User: This nanobody covers a patch of strands and loops on FlhE, a Pseudomonas flagellar protein.

The target sequence is: MVINMLKTFAFAMTATGLAVFSTTASAGEYQSSVMLPAVFAKNYDYTAYLPVKGSPPSNVNISNVTWNWSVVGWPDQFSVRLCAGTASNCIDVSRQRSSSTNSFFAHNPNKQFFYILRAGTNTLVPVGGQEGKITVQW

The starting nanobody is: QVQLVQSGGGLVQAGGSLRLSCAASVRLSDIIPMGWYRQAPGKQRELVADIARDGRTLYADSGKGRFTISRDNAKNTVYLQMNRLKPEDTAVYYCHAYDPRFEGGMAWGQGTQVTVSS

What does that surface offer?

Advisor: Mostly nonpolar side chains and accessible backbone. Target M35, on a strand, meets binder framework residues Y37, R45 and W108. The binder's CDR3 lies against target P37, Y46 and T47, while CDR1 and CDR2 gather around target loop residue F40. Numbering runs sequentially along each chain, without an antibody scheme. Every structure and binding effect here is computed, not measured.

User: Take the starting nanobody as the baseline, the best design so far. Does binder mutation P33→T help or hurt?

Advisor: It is predicted to help. In CDR1, proline rests against target F40, whereas threonine only grazes A38 and F40. Binder L58 also gains contact with F40, so the benefit may come from how the neighbors settle around that ring. This mutant becomes the baseline.

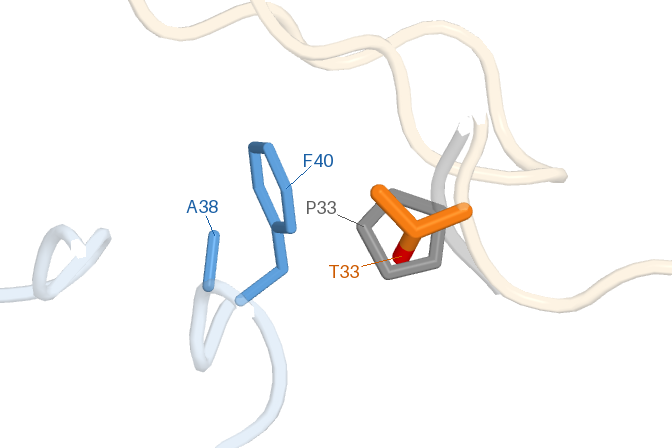
P33→T beside target A38 and F40, with the old side chain gray, the new one orange and target residues blue. These views use one predicted model apiece and draw its polar contacts as dashes; a bond that most other predictions lack is treated as absent in the text.

User: True or false: a mutant with T57→I and G104→Q would outperform the baseline.

Advisor: True, it is predicted to bind better. In CDR3, glycine only brushes target Y49, but glutamine reaches Q112 with its amide and forms a hydrogen bond. Position 57, in CDR2, skims target F40 and P126 both before and after, and binder D50 loses contact with target A38. The new bond is a plausible explanation, but neither mutation is tested alone. Both carry forward.

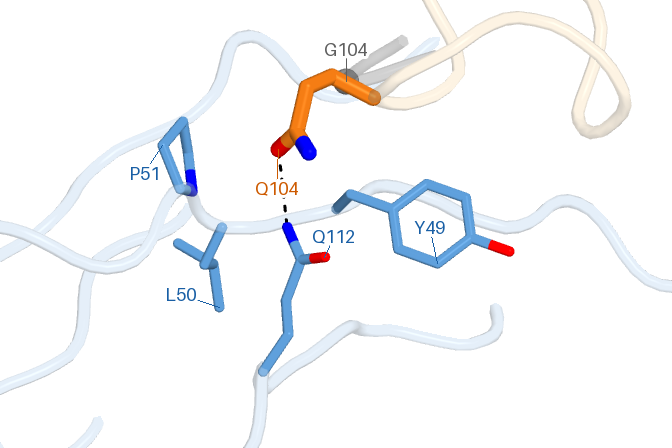
G104→Q with target Y49, L50, P51 and Q112.

User: Does the mutant with D50→S and L58→P enhance binding?

Advisor: No, it sharply reduces predicted binding. In the baseline, both CDR2 residues lie against target F40, and L58 also meets P126. The mutant has no reliable docked position. Proline could remove leucine's nonpolar reach and distort the backbone, but its effect cannot be separated from serine's. The baseline stays.

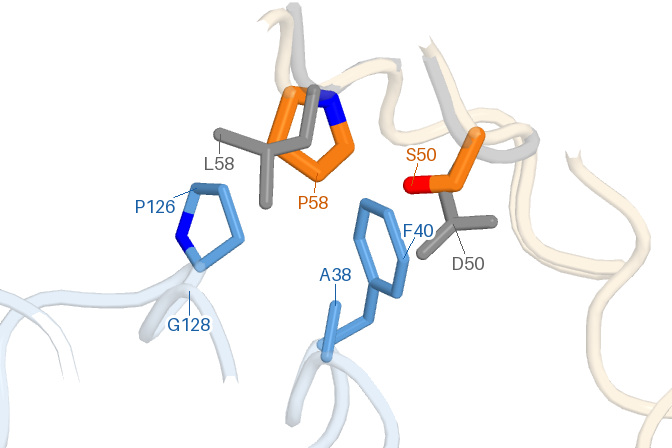
D50→S and L58→P laid onto the baseline pose, near target A38, F40, P126 and G128.

User: What is your verdict on R56→K with Y98→T: a help, a hindrance or neither?

Advisor: A major hindrance, the predictions say. R56 in CDR2 lies against target F40 and hydrogen-bonds to its backbone. Y98 in CDR3 covers target P37, Y46 and T47 and bonds to the T47 backbone. Lysine keeps the charge without arginine's flat tip, and threonine is much shorter than tyrosine. No dependable complex emerges, and either mutation could be responsible, so neither is kept.

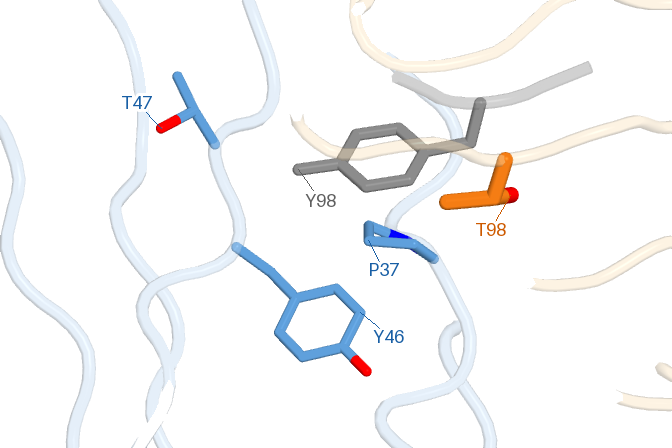
Y98→T with target P37, Y46 and T47.

User: Would I32→P strengthen the binder's grip?

Advisor: No, it weakens the modelled grip. Isoleucine in CDR1 leans on target Y44, while proline makes no lasting contact with the target. Binder Y98 also stops packing against target T47, although binder D50 regains A38. The branched nonpolar side chain probably reaches the tyrosine ring better than proline can, and I32 stays.

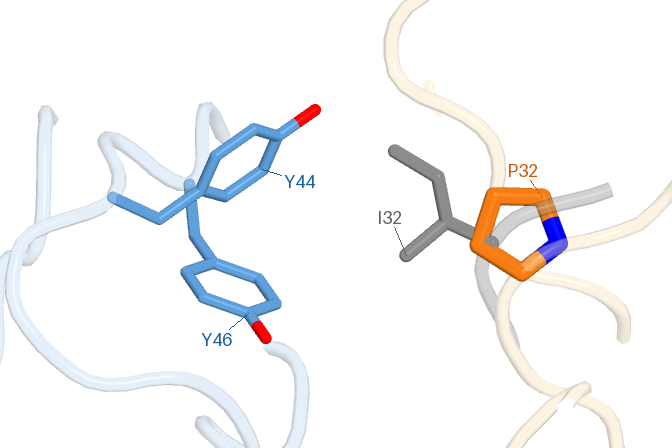
I32→P near target Y44 and Y46.

User: Is T33→D an upgrade over the baseline?

Advisor: No, it's a steep predicted downgrade. Threonine touches target F40 only lightly, yet with aspartate the binder finds no convincing placement. Proline and threonine are both uncharged, so the likely cost is a negative charge partly shielded from water beside a nonpolar ring. T33 remains.

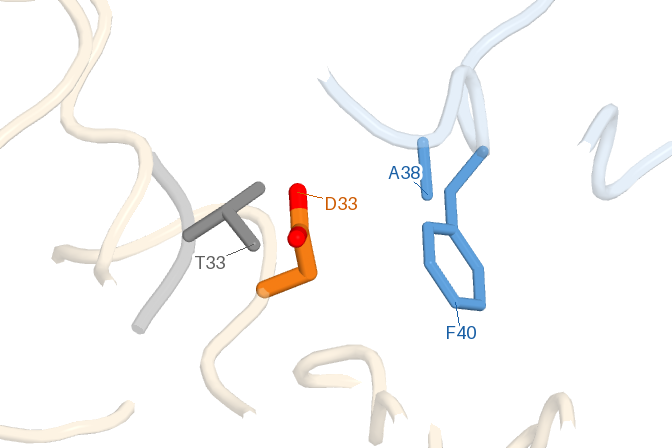
T33→D beside target A38 and F40.

User: Does R56→L help or hurt?

Advisor: It hurts predicted binding. Leucine still sits against target F40, but its hydrocarbon side chain cannot supply a hydrogen bond, and the one to the F40 backbone disappears. That suggests nonpolar contact is only part of arginine's contribution. The baseline keeps R56.

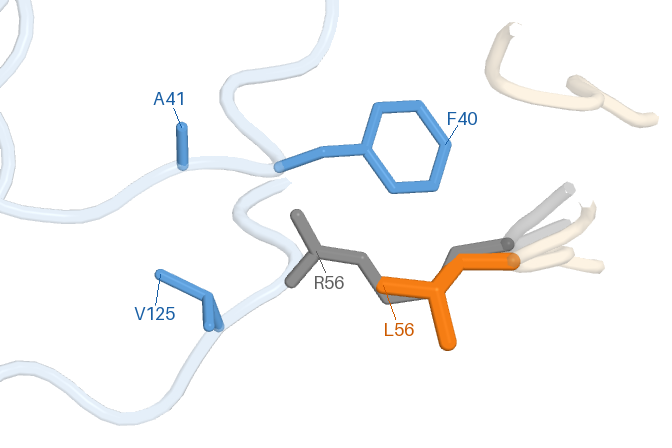
R56→L with target F40, A41 and V125.

User: True or false: the Y98→F mutant would outperform the baseline.

Advisor: False, it is expected to underperform badly. Tyrosine spans target P37, Y46 and T47 and bonds to the T47 backbone, while the phenylalanine mutant has no trustworthy bound arrangement. The two residues differ only by a hydroxyl, which suggests that this group anchors the ring, plausibly through that bond. Y98 stays.

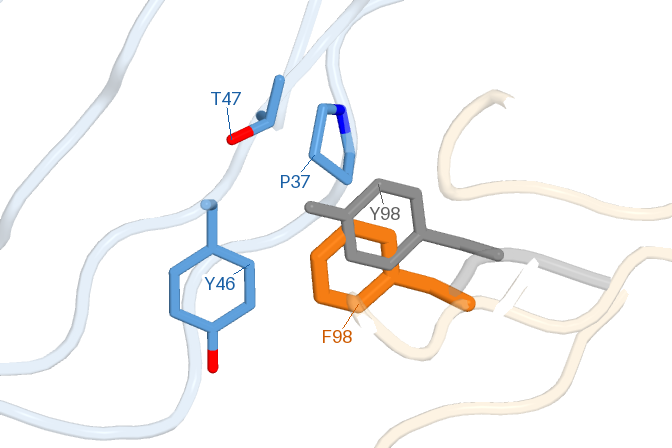
Y98→F with target P37, Y46 and T47.

User: Does the mutant with D50→A and L58→H enhance binding?

Advisor: No, computed binding drops greatly. The original residues both contact target F40, with L58 extending to P126, but the mutant cannot be placed with confidence. Alanine removes a charge and histidine puts a polar ring where leucine was. This pair alone cannot show which matters, and the baseline is unchanged.

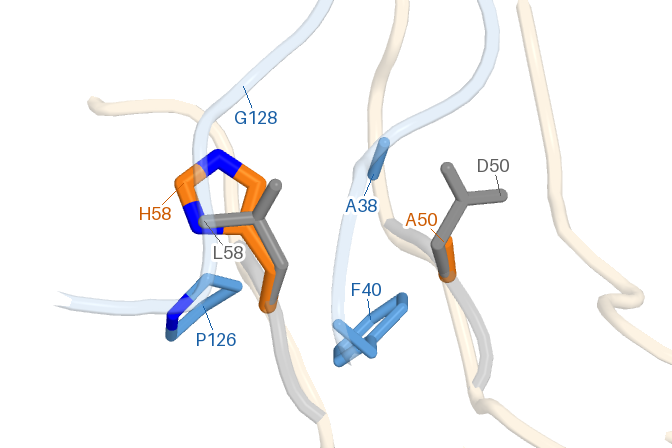
D50→A and L58→H laid onto the baseline pose, near target A38, F40, P126 and G128.

User: And your verdict on Y98→Q?

Advisor: A large predicted hindrance. Glutamine can form hydrogen bonds, but it lacks the broad ring that tyrosine lays across target P37, Y46 and T47, and the docking becomes unreliable. Taken with phenylalanine, this suggests the site needs both the ring and a well-positioned polar tip. Tyrosine is retained.

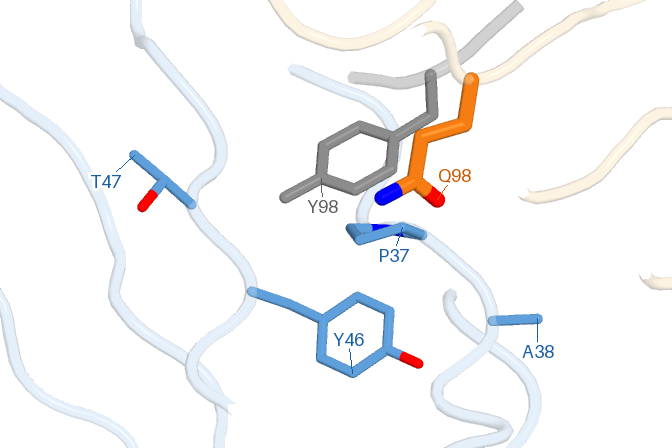
Y98→Q with target P37, A38, Y46 and T47.

User: Would D50→A by itself strengthen the grip?

Advisor: Yes, it strengthens predicted binding. Alanine keeps aspartate's contact with target F40, and probably spares the cost of burying a charge there. Binder T33 now rests against F40, binder R45 against target M35, and binder M106 against target V34, though Y98 loses its packing on target T47. This mutant is the new baseline. It also points to L58→H, alone or in combination, as the trouble in the earlier pair.

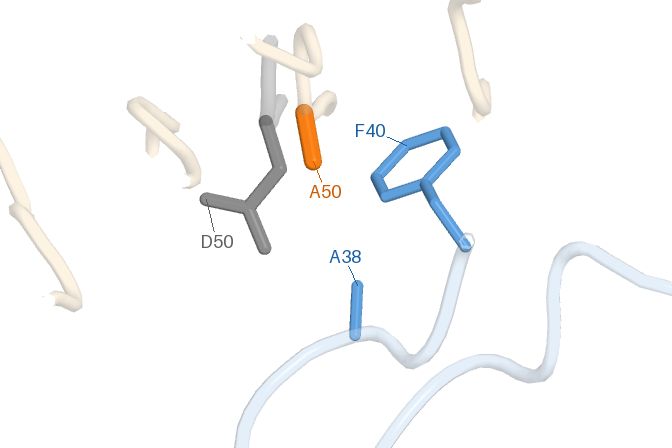
D50→A beside target A38 and F40.

User: Is R56→Y an upgrade?

Advisor: No, the modelling makes it a downgrade. Tyrosine keeps contact with target F40 but loses arginine's hydrogen bond to the backbone, just as leucine does. Its hydroxyl could donate a bond in principle, so reach and geometry probably matter here. R56 stays.

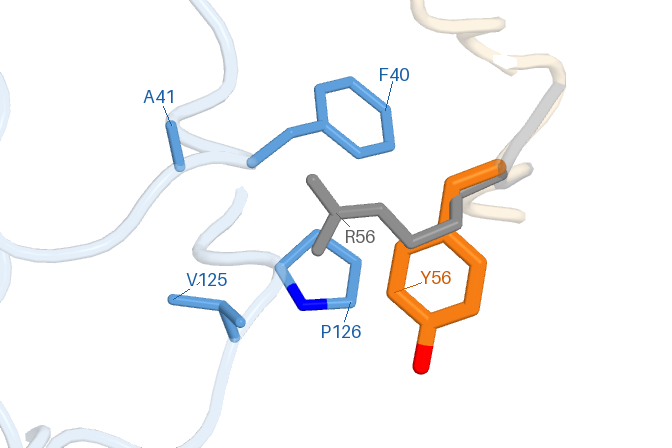
R56→Y with target F40, A41, V125 and P126.

User: Does L58→R help or hurt?

Advisor: It hurts a great deal in the predictions. Leucine bridges target F40 and P126. Arginine contacts P126 and G128 and adds a hydrogen bond to the P126 backbone, but it leaves F40, and binder R45 loses target M35. The new bond apparently cannot make up for the lost packing, so leucine remains.

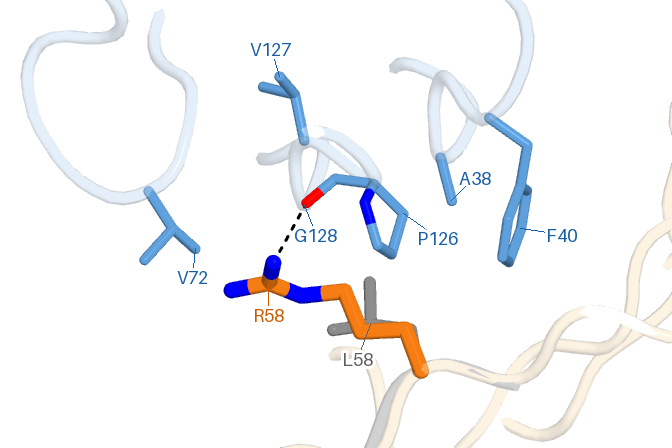
L58→R with target A38, F40, V72, P126, V127 and G128.

User: True or false: the Y98→L mutant would outperform the baseline.

Advisor: False, its predicted binding is far poorer. In this baseline, tyrosine lies against target P37 and Y46 and still bonds to the T47 backbone. Leucine offers nonpolar bulk without a flat ring or hydroxyl, which may be why no credible complex appears. It is not carried forward.

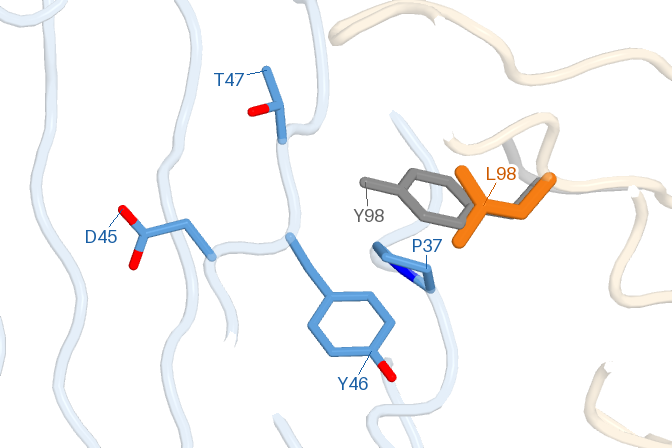
Y98→L laid onto the baseline pose, near target P37, D45, Y46 and T47.

User: Does the Y98→A mutant enhance binding?

Advisor: No, it is expected to reduce binding severely. A methyl group is unlikely to cover target P37 and Y46 as tyrosine does, and it cannot form a hydrogen bond to T47. The binder's position becomes uncertain, so simply making room here seems to offer nothing. The baseline holds.

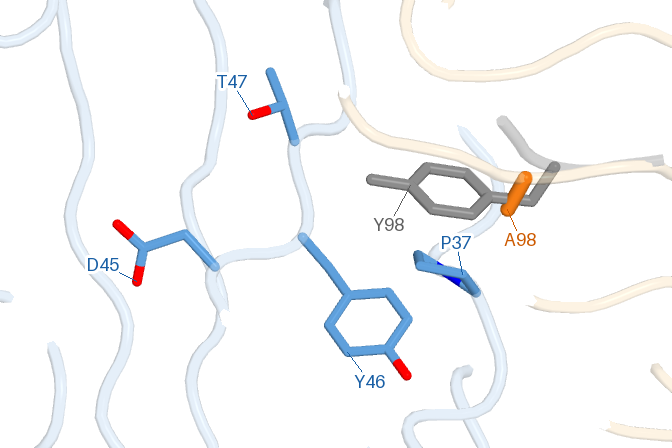
Y98→A with target P37, D45, Y46 and T47.

User: What is the verdict on L58→G with Y98→D?

Advisor: A severe hindrance, as computed. Glycine removes the side chain between target F40 and P126, while aspartate replaces the ring against P37 and Y46 with a short, charged group. No well-defined complex results. Both mutations plausibly contribute, though their shares are unknown, and neither is kept.

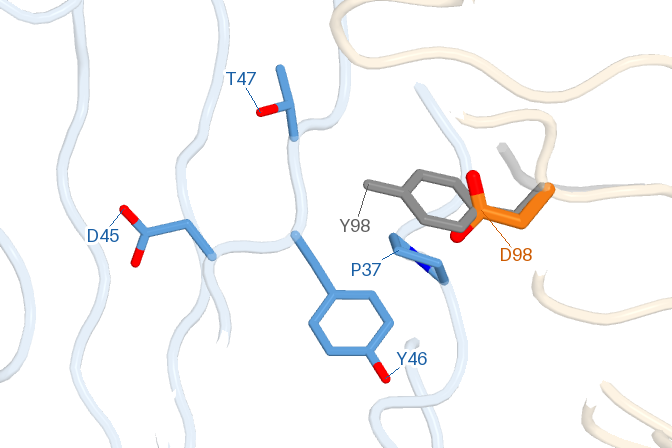
L58→G and Y98→D laid onto the baseline pose, showing position 98 near target P37, D45, Y46 and T47.

User: Which design comes out best overall?

Advisor: The one carrying P33→T, D50→A, T57→I and G104→Q. It is predicted to bind far better than the starting nanobody, and its interface is modelled with confidence.

Its sequence is: QVQLVQSGGGLVQAGGSLRLSCAASVRLSDIITMGWYRQAPGKQRELVAAIARDGRILYADSGKGRFTISRDNAKNTVYLQMNRLKPEDTAVYYCHAYDPRFEQGMAWGQGTQVTVSS

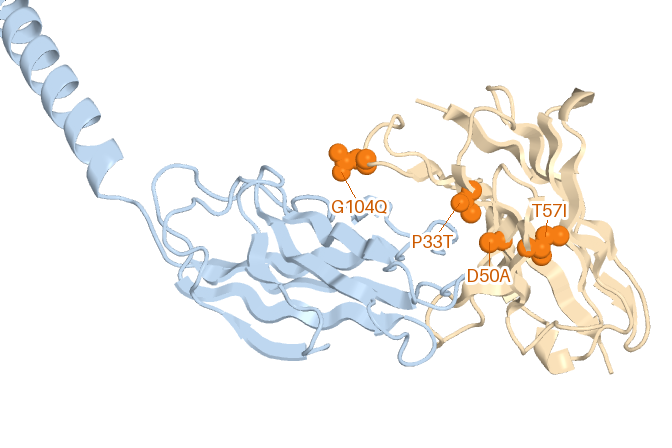
The whole final complex, with the target pale blue, the binder pale orange and side chains that differ from the start shown as orange spheres.

User: So what does this target want from a binder?

Advisor: The predictions favor uncharged residues close around target F40: small ones at binder positions 33 and 50, here threonine and alanine, alongside A52, with L58 bridging to target P126. They also favor two residues that combine packing with a hydrogen bond to target backbone. R56 does this at F40, and Y98 covers P37 and Y46 while bonding to T47. No replacement tried at 98 keeps a reliable pose.

Around these, binder I32 supplies nonpolar contact with target Y44. Binder Y37, R45 and W108 cover target M35, and binder M106 meets V34 and P37, though those four positions are untested. Binder Q104 and Q44 add hydrogen bonds to target Q112 and E131, with their individual value unknown.

The predictions argue against aspartate at 33 or 50, proline at 32, giving up the backbone bond at 56, trading leucine's F40 contact at 58 for a polar one, and losing either the ring or the hydroxyl of Y98.